A phenylalanine at the tip of a strand stood out in this site on a Colwelliaceae thioesterase, with the N-terminal stretch of a 63-residue minibinder gathered around it. All structures and outcomes described here came from model predictions, and none from experiment.

Target: MKDQLHHYPYQLKHPVRWGDIDMLGHVNNTNYFRYCEEGRVKFFSESNIRAALGQDKLGFVVAYIDCKFKFPVTYPDNLIIATKVEKISSDRFTLSQIIYSETHQKVAAKSESIIVSFSHEMQSKINLPSAAFTLLEKELNQEFE

Starting binder: SKMLIDSIKVDVPFNEKGKQIGLVTIKIRGTDILKFYVIGDFDKLFEELNEIVTKLKKELLAQ

This is the structural model for those sequences.
Amino acid sequence: MKDQLHHYPYQLKHPVRWGDIDMLGHVNNTNYFRYCEEGRVKFFSESNIRAALGQDKLGFVVAYIDCKFKFPVTYPDNLIIATKVEKISSDRFTLSQIIYSETHQKVAAKSESIIVSFSHEMQSKINLPSAAFTLLEKELNQEFE
Amino acid sequence: SKMLIDSIKVDVPFNEKGKQIGLVTIKIRGTDILKFYVIGDFDKLFEELNEIVTKLKKELLAQ
């Protein structure tokens, strides 16, 4: 189970808070999306992809996100939110994420998200700037030295 | 133990600034529940989704 984490270069340890628990004694399904969001923020921060956008009126928007629930997480727990680049195309990329429960030593959920390059000035999708595309290609391959 | 909800997915077909409209599909052991929102940002989306999931779980437990 934990061996799946080896393929995910961006890992965030995230505690389960008591307020995350629903009436069944488990983390509410929507909080899994919140955990994934925190993992994406770590990816954006540590990958330097924000710098690769050029910092003007360019950004990213989420066009798709899912979560497949595998195991109900309980309190207390510490989760590992693992993120990797799954695929890239001209104007978007896909992030693959897993949520691993340290207490139960199990993958609790798997998530994919599609992130689209976006111009706030044009209010529309744009192709990934070349620097961002190159950076994402490097992340996808993981074998560049 | 088995999850009551198998998966949730959100498609955002409109990526316009200021307003995102999400198409939510919730899968429950071979059943899909399709729902439309008008969403101003992800925080509002997740709040609305939380309410829907909470109500859904209550209904499933009442069976």
């Amino acid at each position: 189970m934990k061996d799946q984490l080896h393929h995910y270069p961006y890992q965030l340890k995230h505690p389960v808070r008591w307020g995350d628990i629903d009436m069944l004694g488990h983390v509410n399904n929507t909080n899994y999306f919140r955990y994934c969001e925190e993992g994406r923020v770590k990816f954006f921060s540590e990958s330097n992809i924000r710098a690769a956008l050029g910092q003007d009126k360019l950004g990213f928007v989420v066009a798709y996100i899912d979560c497949k629930f595998k195991f109900p997480v309980t309190y207390p727990d510490n989760l590992i939110i693992a993120t990797k680049v799954e695929k890239i195309s001209s104007d978007r990329f896909t992030l693959s994420q897993i949520i691993y429960s340290e207490t139960h030593q199990k993958v609790a959920a798997k998530s994919e998200s599609i992130i689209v390059s976006f111009s706030h000035e044009m209010q529309s999708k744009i192709n990934l700037p070349s620097a961002a595309f190159t950076l994402l290609e490097k992340e996808l391959n993981q074998e560049f030295e | 133990s088995k999850m009551l909800i198998d998966s949730i997915k959100v498609d955002v077909p409109f990526n316009e600034k200021g307003k995102q409209i999400g198409l939510v599909t919730i899968k429950i052991r071979g059943t899909d529940i399709l729902k439309f929102y008008v969403i101003g940002d992800f925080d509002k989306l997740f709040e609305e989704l939380n309410e829907i999931v909470t109500k859904l779980k209550k209904e499933l437990l009442a069976q």

That residue was the target's Phe69. The binder's first strand paired with target residues Ala63 to Phe69, while its helix lay across the target's Thr30, Phe33 and Arg34 and reached the loop carrying Asp22 and Leu24. Each step changed the best design so far, called the baseline, and was judged against it.

Step 1 was K58I, best thought of as neutral for predicted binding. Late in the binder's helix, lysine had rested against the target's Met23, and isoleucine did the same. A greasier side chain brought no evident benefit, and the starting design remained the baseline.

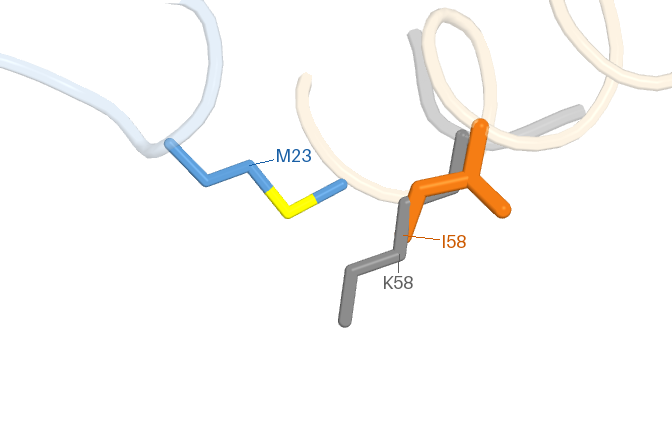
K58I beside the target's Met23, with the old side chain in gray, the new one in orange and target residues in blue. Throughout, dashed lines are the polar contacts of just the one model drawn; the description keeps to bonds found in a majority of the models.

Step 2, I8F/N15M, read as a probable loss in predicted affinity and was dropped. On the binder's strand, Ile8 had sat against the target's Phe33 and Phe69. Phenylalanine kept both and reached Asn29 and Thr30, but the binder's Val10 and Leu49 lost their packing, perhaps displaced by the ring. Loop residue 15 went from grazing the target to having no steady contact. Neither change was tested alone.

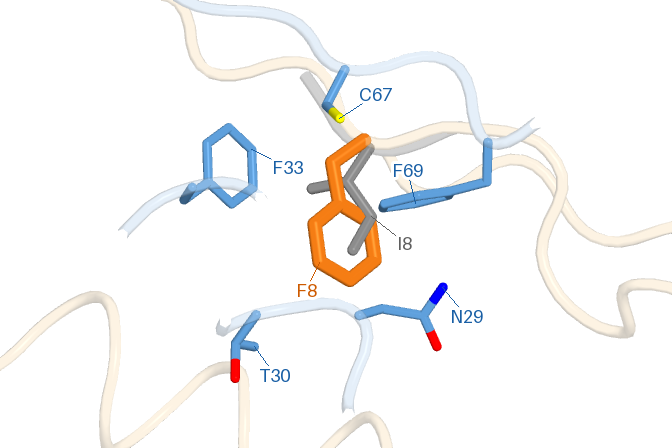
I8F among the target's Asn29, Thr30, Phe33, Cys67 and Phe69.

For step 3, N15D/K57I, the computed binding call was no change. The binder's helical Lys57 had formed a salt bridge with the target's Asp22 and a hydrogen bond with Asn29. Isoleucine kept only the packing on Leu24, and the binder's Asp15 made no steady contact. Either those polar bonds were worth little, or new packing by the binder's Ile5 and Val53 compensated. The baseline stood.

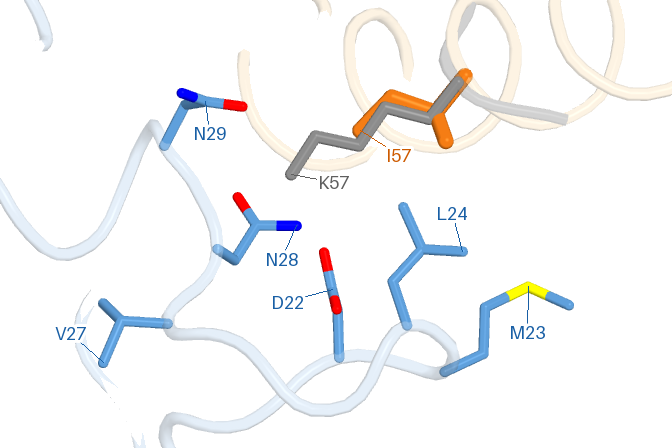
K57I near the target's Asp22, Leu24 and Asn29.

Step 4 set I8K/D11R/L49Q against the baseline, and predicted binding was far weaker. The complex could no longer be modelled with confidence. The binder's Ile8 had touched the target's Phe33 and Phe69, Asp11 had touched Tyr64, and Leu49 had touched Thr30. A charge between aromatic rings was a plausible culprit, though any of the changes could have contributed. All were discarded.

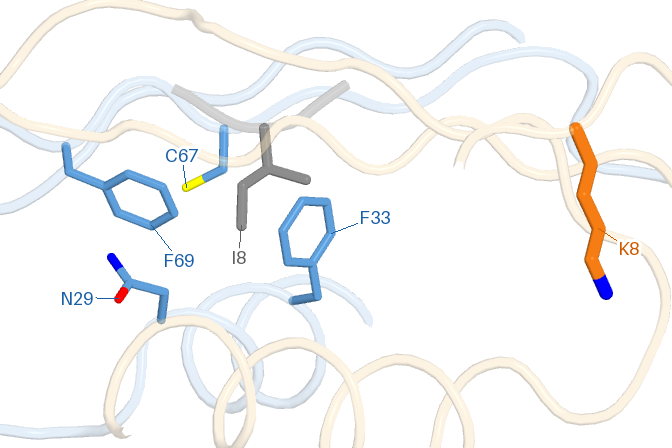
I8K laid onto the earlier design's pose, near the target's Asn29, Phe33, Cys67 and Phe69.

After step 5, L4Y/D11Q, modelled binding moved neither up nor down. The binder's Gln11 lay against the target's Tyr64 as aspartate had, suggesting that this strand contact needed no charge. In the N-terminal loop, Tyr4 gave up leucine's faint contact with the target's Leu24, and Met3 slipped off the target's Phe71. Neither change was kept.

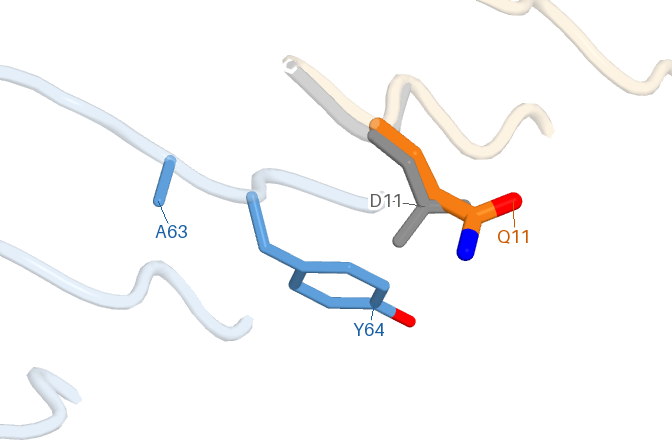
D11Q next to the target's Ala63 and Tyr64.

With S7E in step 6, expected binding was on par with the baseline's. Glutamate on the binder's strand leaned on the target's Lys68 as serine had, but also approached the like charge of Asp66. Attraction and repulsion may have cancelled, and serine stayed.

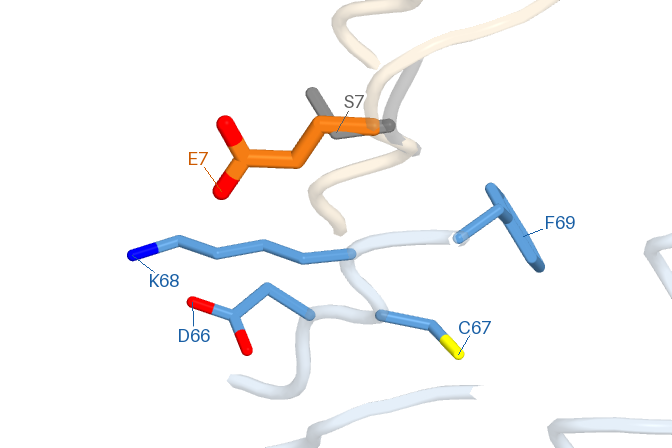
S7E alongside the target's Asp66, Cys67, Lys68 and Phe69.

Step 7, F46Y, amounted to a predicted upgrade and became the baseline. This ring on the binder's helix still covered the target's Phe33 and Arg34, and now touched Thr30 too. The binder's Leu49 gained the target's Phe33 and its Phe42 gained Ile65, although Val10 left Ile65 and Asp43 lost its salt bridge to Arg34. The hydroxyl made no hydrogen bond to the target in this structure, so the benefit may have come from better seating of the helix.

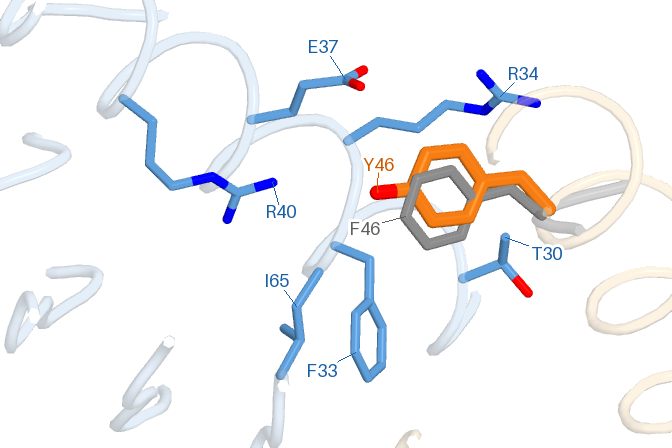
F46Y with the target's Thr30, Phe33, Arg34, Glu37 and Ile65.

Step 8, D6E/S7D, looked like a large gain in predicted affinity, and both changes were carried forward. Their own contacts did not explain it: binder residue 6 still paired with the backbone of the target's Phe69, and residue 7 still leaned on Lys68. Elsewhere, the binder's Arg29 gained a hydrogen bond to the Phe69 backbone, Tyr46 gained one to the target's Glu37, and Val10 replaced Phe42 against Ile65. The credit belonged to the pair.

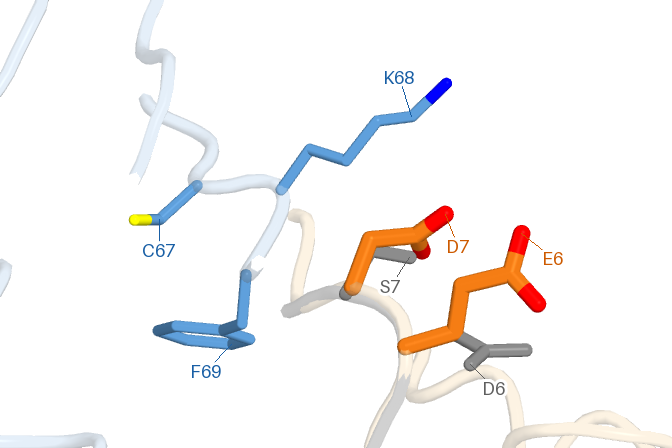
D6E/S7D along the target's Cys67, Lys68 and Phe69.

The computed call for V10W, step 9, was a large loss. Tryptophan retained valine's backbone bond and packing with the target's Ile65 and added Phe33. However, the binder's Asp7 left the target's Lys68, and the hydrogen bonds from its Arg29 and Tyr46 disappeared. The indole was probably too bulky for the space between the target's strand and helix, so valine was retained.

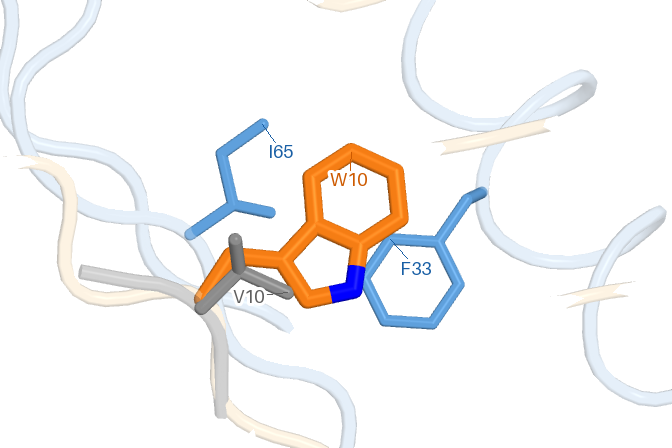
V10W between the target's Phe33 and Ile65.

In step 10, I8L came out far weaker than the baseline in the prediction and was rejected. Leucine had the same target partners as isoleucine, Phe33, Phe69 and the Cys67 backbone, yet the binder's Lys9 and Val10 lost their packing on Tyr64 and Ile65. Isoleucine branches next to the backbone, which suits strands, and that shape may have kept its neighbours in place. The earlier phenylalanine and lysine also lacked that branch.

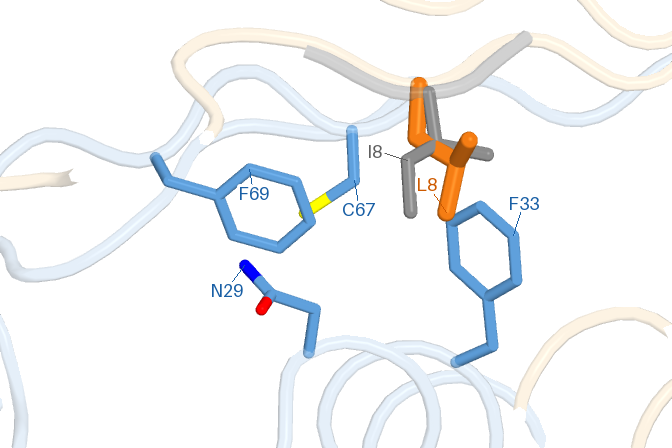
I8L near the target's Asn29, Phe33, Cys67 and Phe69.

Step 11, S1W/Y46W/L61I, sent modelled binding sharply downward. Binder residue 1 still only brushed the target's Pro72, and residue 61 still met Leu24. The binder's Trp46, though, kept just Phe33, losing Thr30, Arg34 and the hydrogen bond to Glu37, and strand contacts loosened too. An oversized ring at 46 seemed the likeliest cause, but it was not isolated. Nothing was kept.

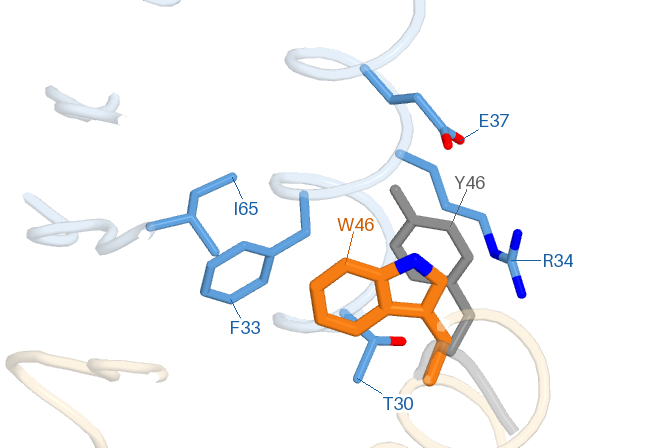
Y46W facing the target's Thr30, Phe33, Arg34 and Glu37.

For E6D/N50L in step 12, expected binding was much weaker than the baseline's. On the binder's helix, Leu50 still touched the target's Thr30 but could not replace asparagine's hydrogen bond to Asn28. The binder's Asp6 preserved its backbone pairing, while Arg29 lost its bond to the target's Phe69 and Lys9 and Val10 lost their packing. Either the shorter acid or the missing amide could have been responsible, and both changes were dropped.

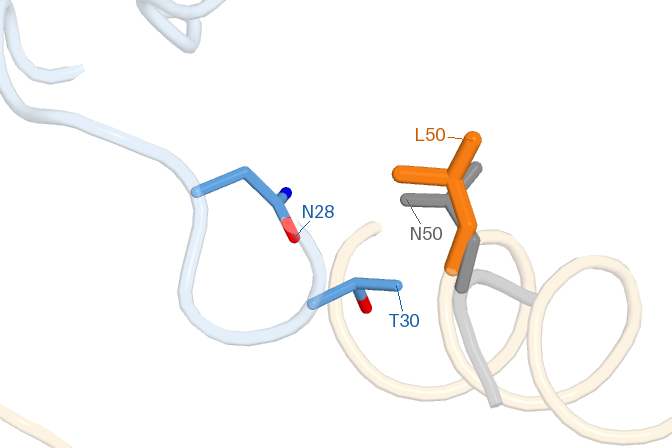
N50L beside the target's Asn28 and Thr30.

Step 13, K9R/Y46H/K58R, counted as an upgrade to predicted binding, and the set became the baseline. The binder's Arg9 lay over the target's Tyr64 and Asp66 as lysine had, a setting that suits a flat, positive group. The binder's His46 lost Thr30 but kept Phe33, Arg34 and the bond to Glu37, and its Arg58 merely grazed Met23. Elsewhere, the binder's Ile5 reached the target's Asn29 and its Gln20 bonded to the Val62 backbone, while its Val10 left Ile65 and its Asn50 let go of Asn28. No single change could be credited.

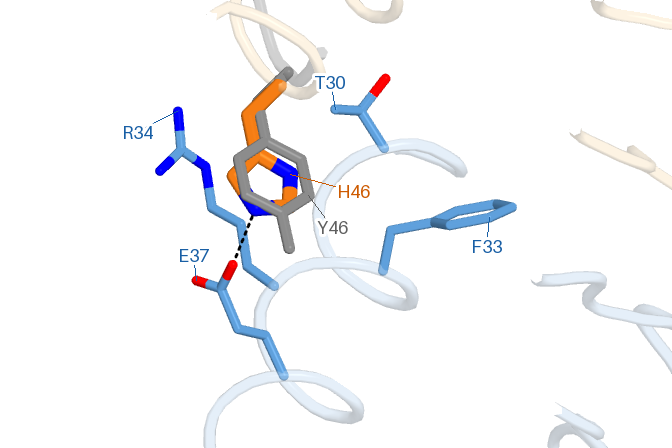
Y46H with the target's Thr30, Phe33, Arg34 and Glu37.

Step 14, K2E/F42Q/L45V, read as a steep loss in computed affinity and was set aside. Binder residue 2 lost its backbone hydrogen bond with the target's His26. Glutamine gave up the packing of the binder's loop residue Phe42 on the target's Val62, and valine at 45 no longer brushed Ile65. The binder's Val12 and Gln20 also left Val62, and His46 lost its bond to Glu37. Removing hydrophobic cover from the target's strand may have unsettled the region.

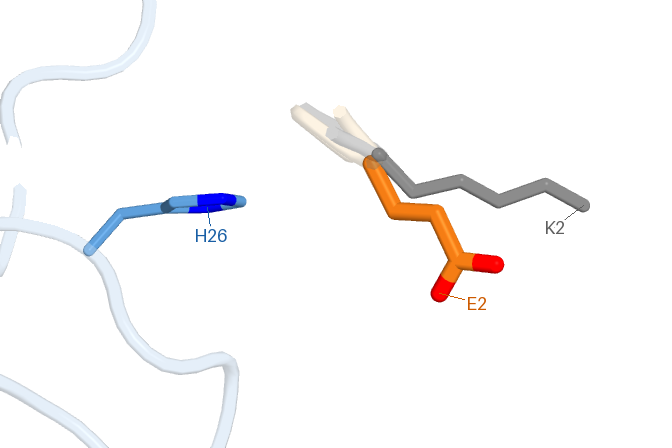
K2E near the target's His26.

The predicted verdict on F14M, step 15, was no change. In the loop after the binder's strand, phenylalanine had touched the target's Val61 and Phe118, while methionine touched only Phe118. This edge of the site apparently accepted either hydrophobic side chain, and Phe14 stayed.

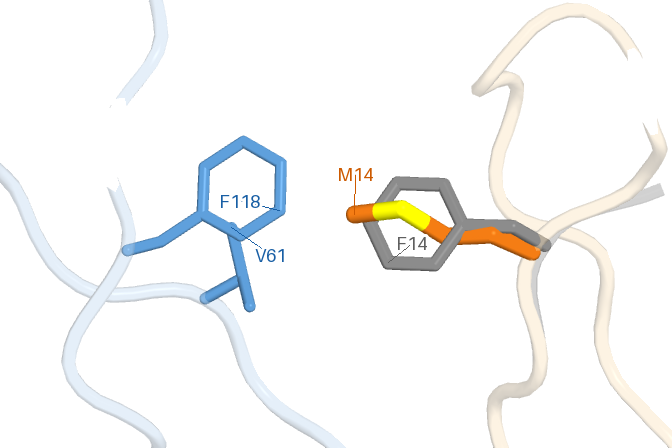
F14M by the target's Val61 and Phe118.

Step 16, D7E/H46N, was equivalent to the baseline in modelled binding and was not adopted. The binder's Glu7 again leaned on the target's Lys68 while nearing Asp66. Its Asn46 kept only Arg34, giving up Phe33 and the bond to Glu37. Unless the changes offset each other, neither a ring at 46 nor that bond was essential in this design.

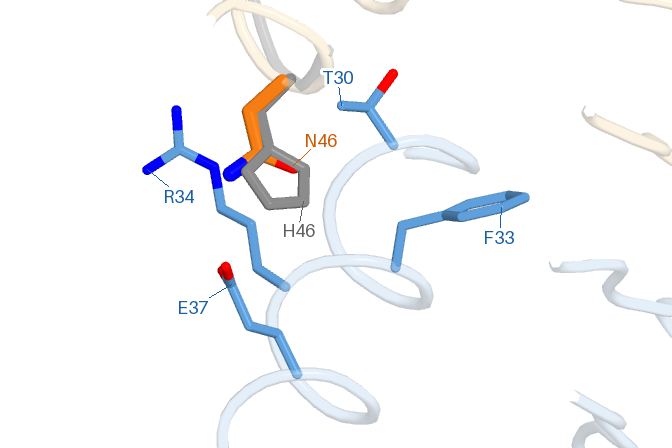
H46N opposite the target's Thr30, Phe33, Arg34 and Glu37.

After H46Y in step 17, predicted binding held level, so histidine remained. Tyrosine kept the bond to the target's Glu37 and regained Thr30, and the binder's Asn50 recovered its bond to Asn28. Since the two rings proved interchangeable here, the gain in step 13 probably owed more to one or both arginines.

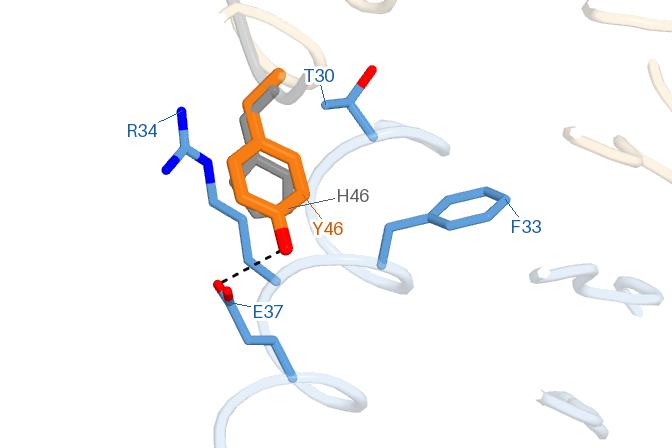
H46Y against the target's Thr30, Phe33, Arg34 and Glu37.

With K2E alone in step 18, expected binding matched the baseline's, and the change was not kept. The backbone bond between binder residue 2 and the target's His26 faded to a glancing contact at no apparent cost. That pointed to F42Q, L45V or the combination as the source of the loss in step 14.

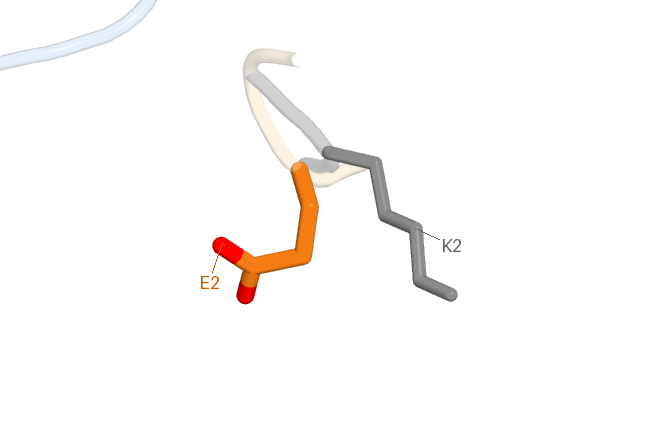
K2E, with no target residue close enough to be drawn.

The best design overall was the one from step 13, carrying D6E/S7D/K9R/F46H/K58R relative to the start. Its interface was modelled with confidence, and its predicted binding was far stronger than the starting design's.

Final binder: SKMLIEDIRVDVPFNEKGKQIGLVTIKIRGTDILKFYVIGDFDKLHEELNEIVTKLKRELLAQ

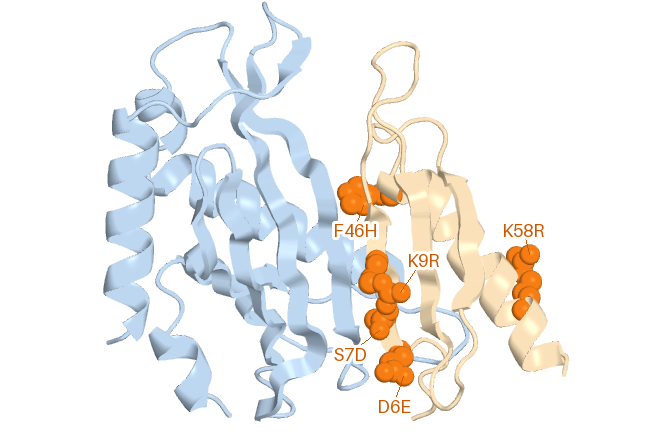
The whole final complex, with the target in pale blue, the binder in pale orange and side chains that differ from the start as orange spheres.

For this target, the predictions favored a binder strand paired through positions 6, 8, 10 and 12 with the backbone of the target's Phe69, Cys67, Ile65 and Ala63. The clearest preferences were for isoleucine at 8, against the target's Phe33 and Phe69, and compact valine at 10. Glu6 with Asp7 was favored as a pair, and Arg9 over the target's Tyr64 and Asp66 belonged to a favored set. On the binder's helix, tyrosine or histidine at 46 suited the target's Phe33, Arg34 and Glu37, though asparagine appeared tolerable. Binder positions 2, 4, 11, 14, 57 and 58 looked forgiving.

The predictions argued most directly against leucine at binder position 8 and tryptophan at 10. On evidence from combined changes only, they also disfavored phenylalanine or lysine at 8, tryptophan at 46, leucine in place of Asn50, and loss of the hydrophobic bulk of Phe42 and Leu45 beside the target's strand.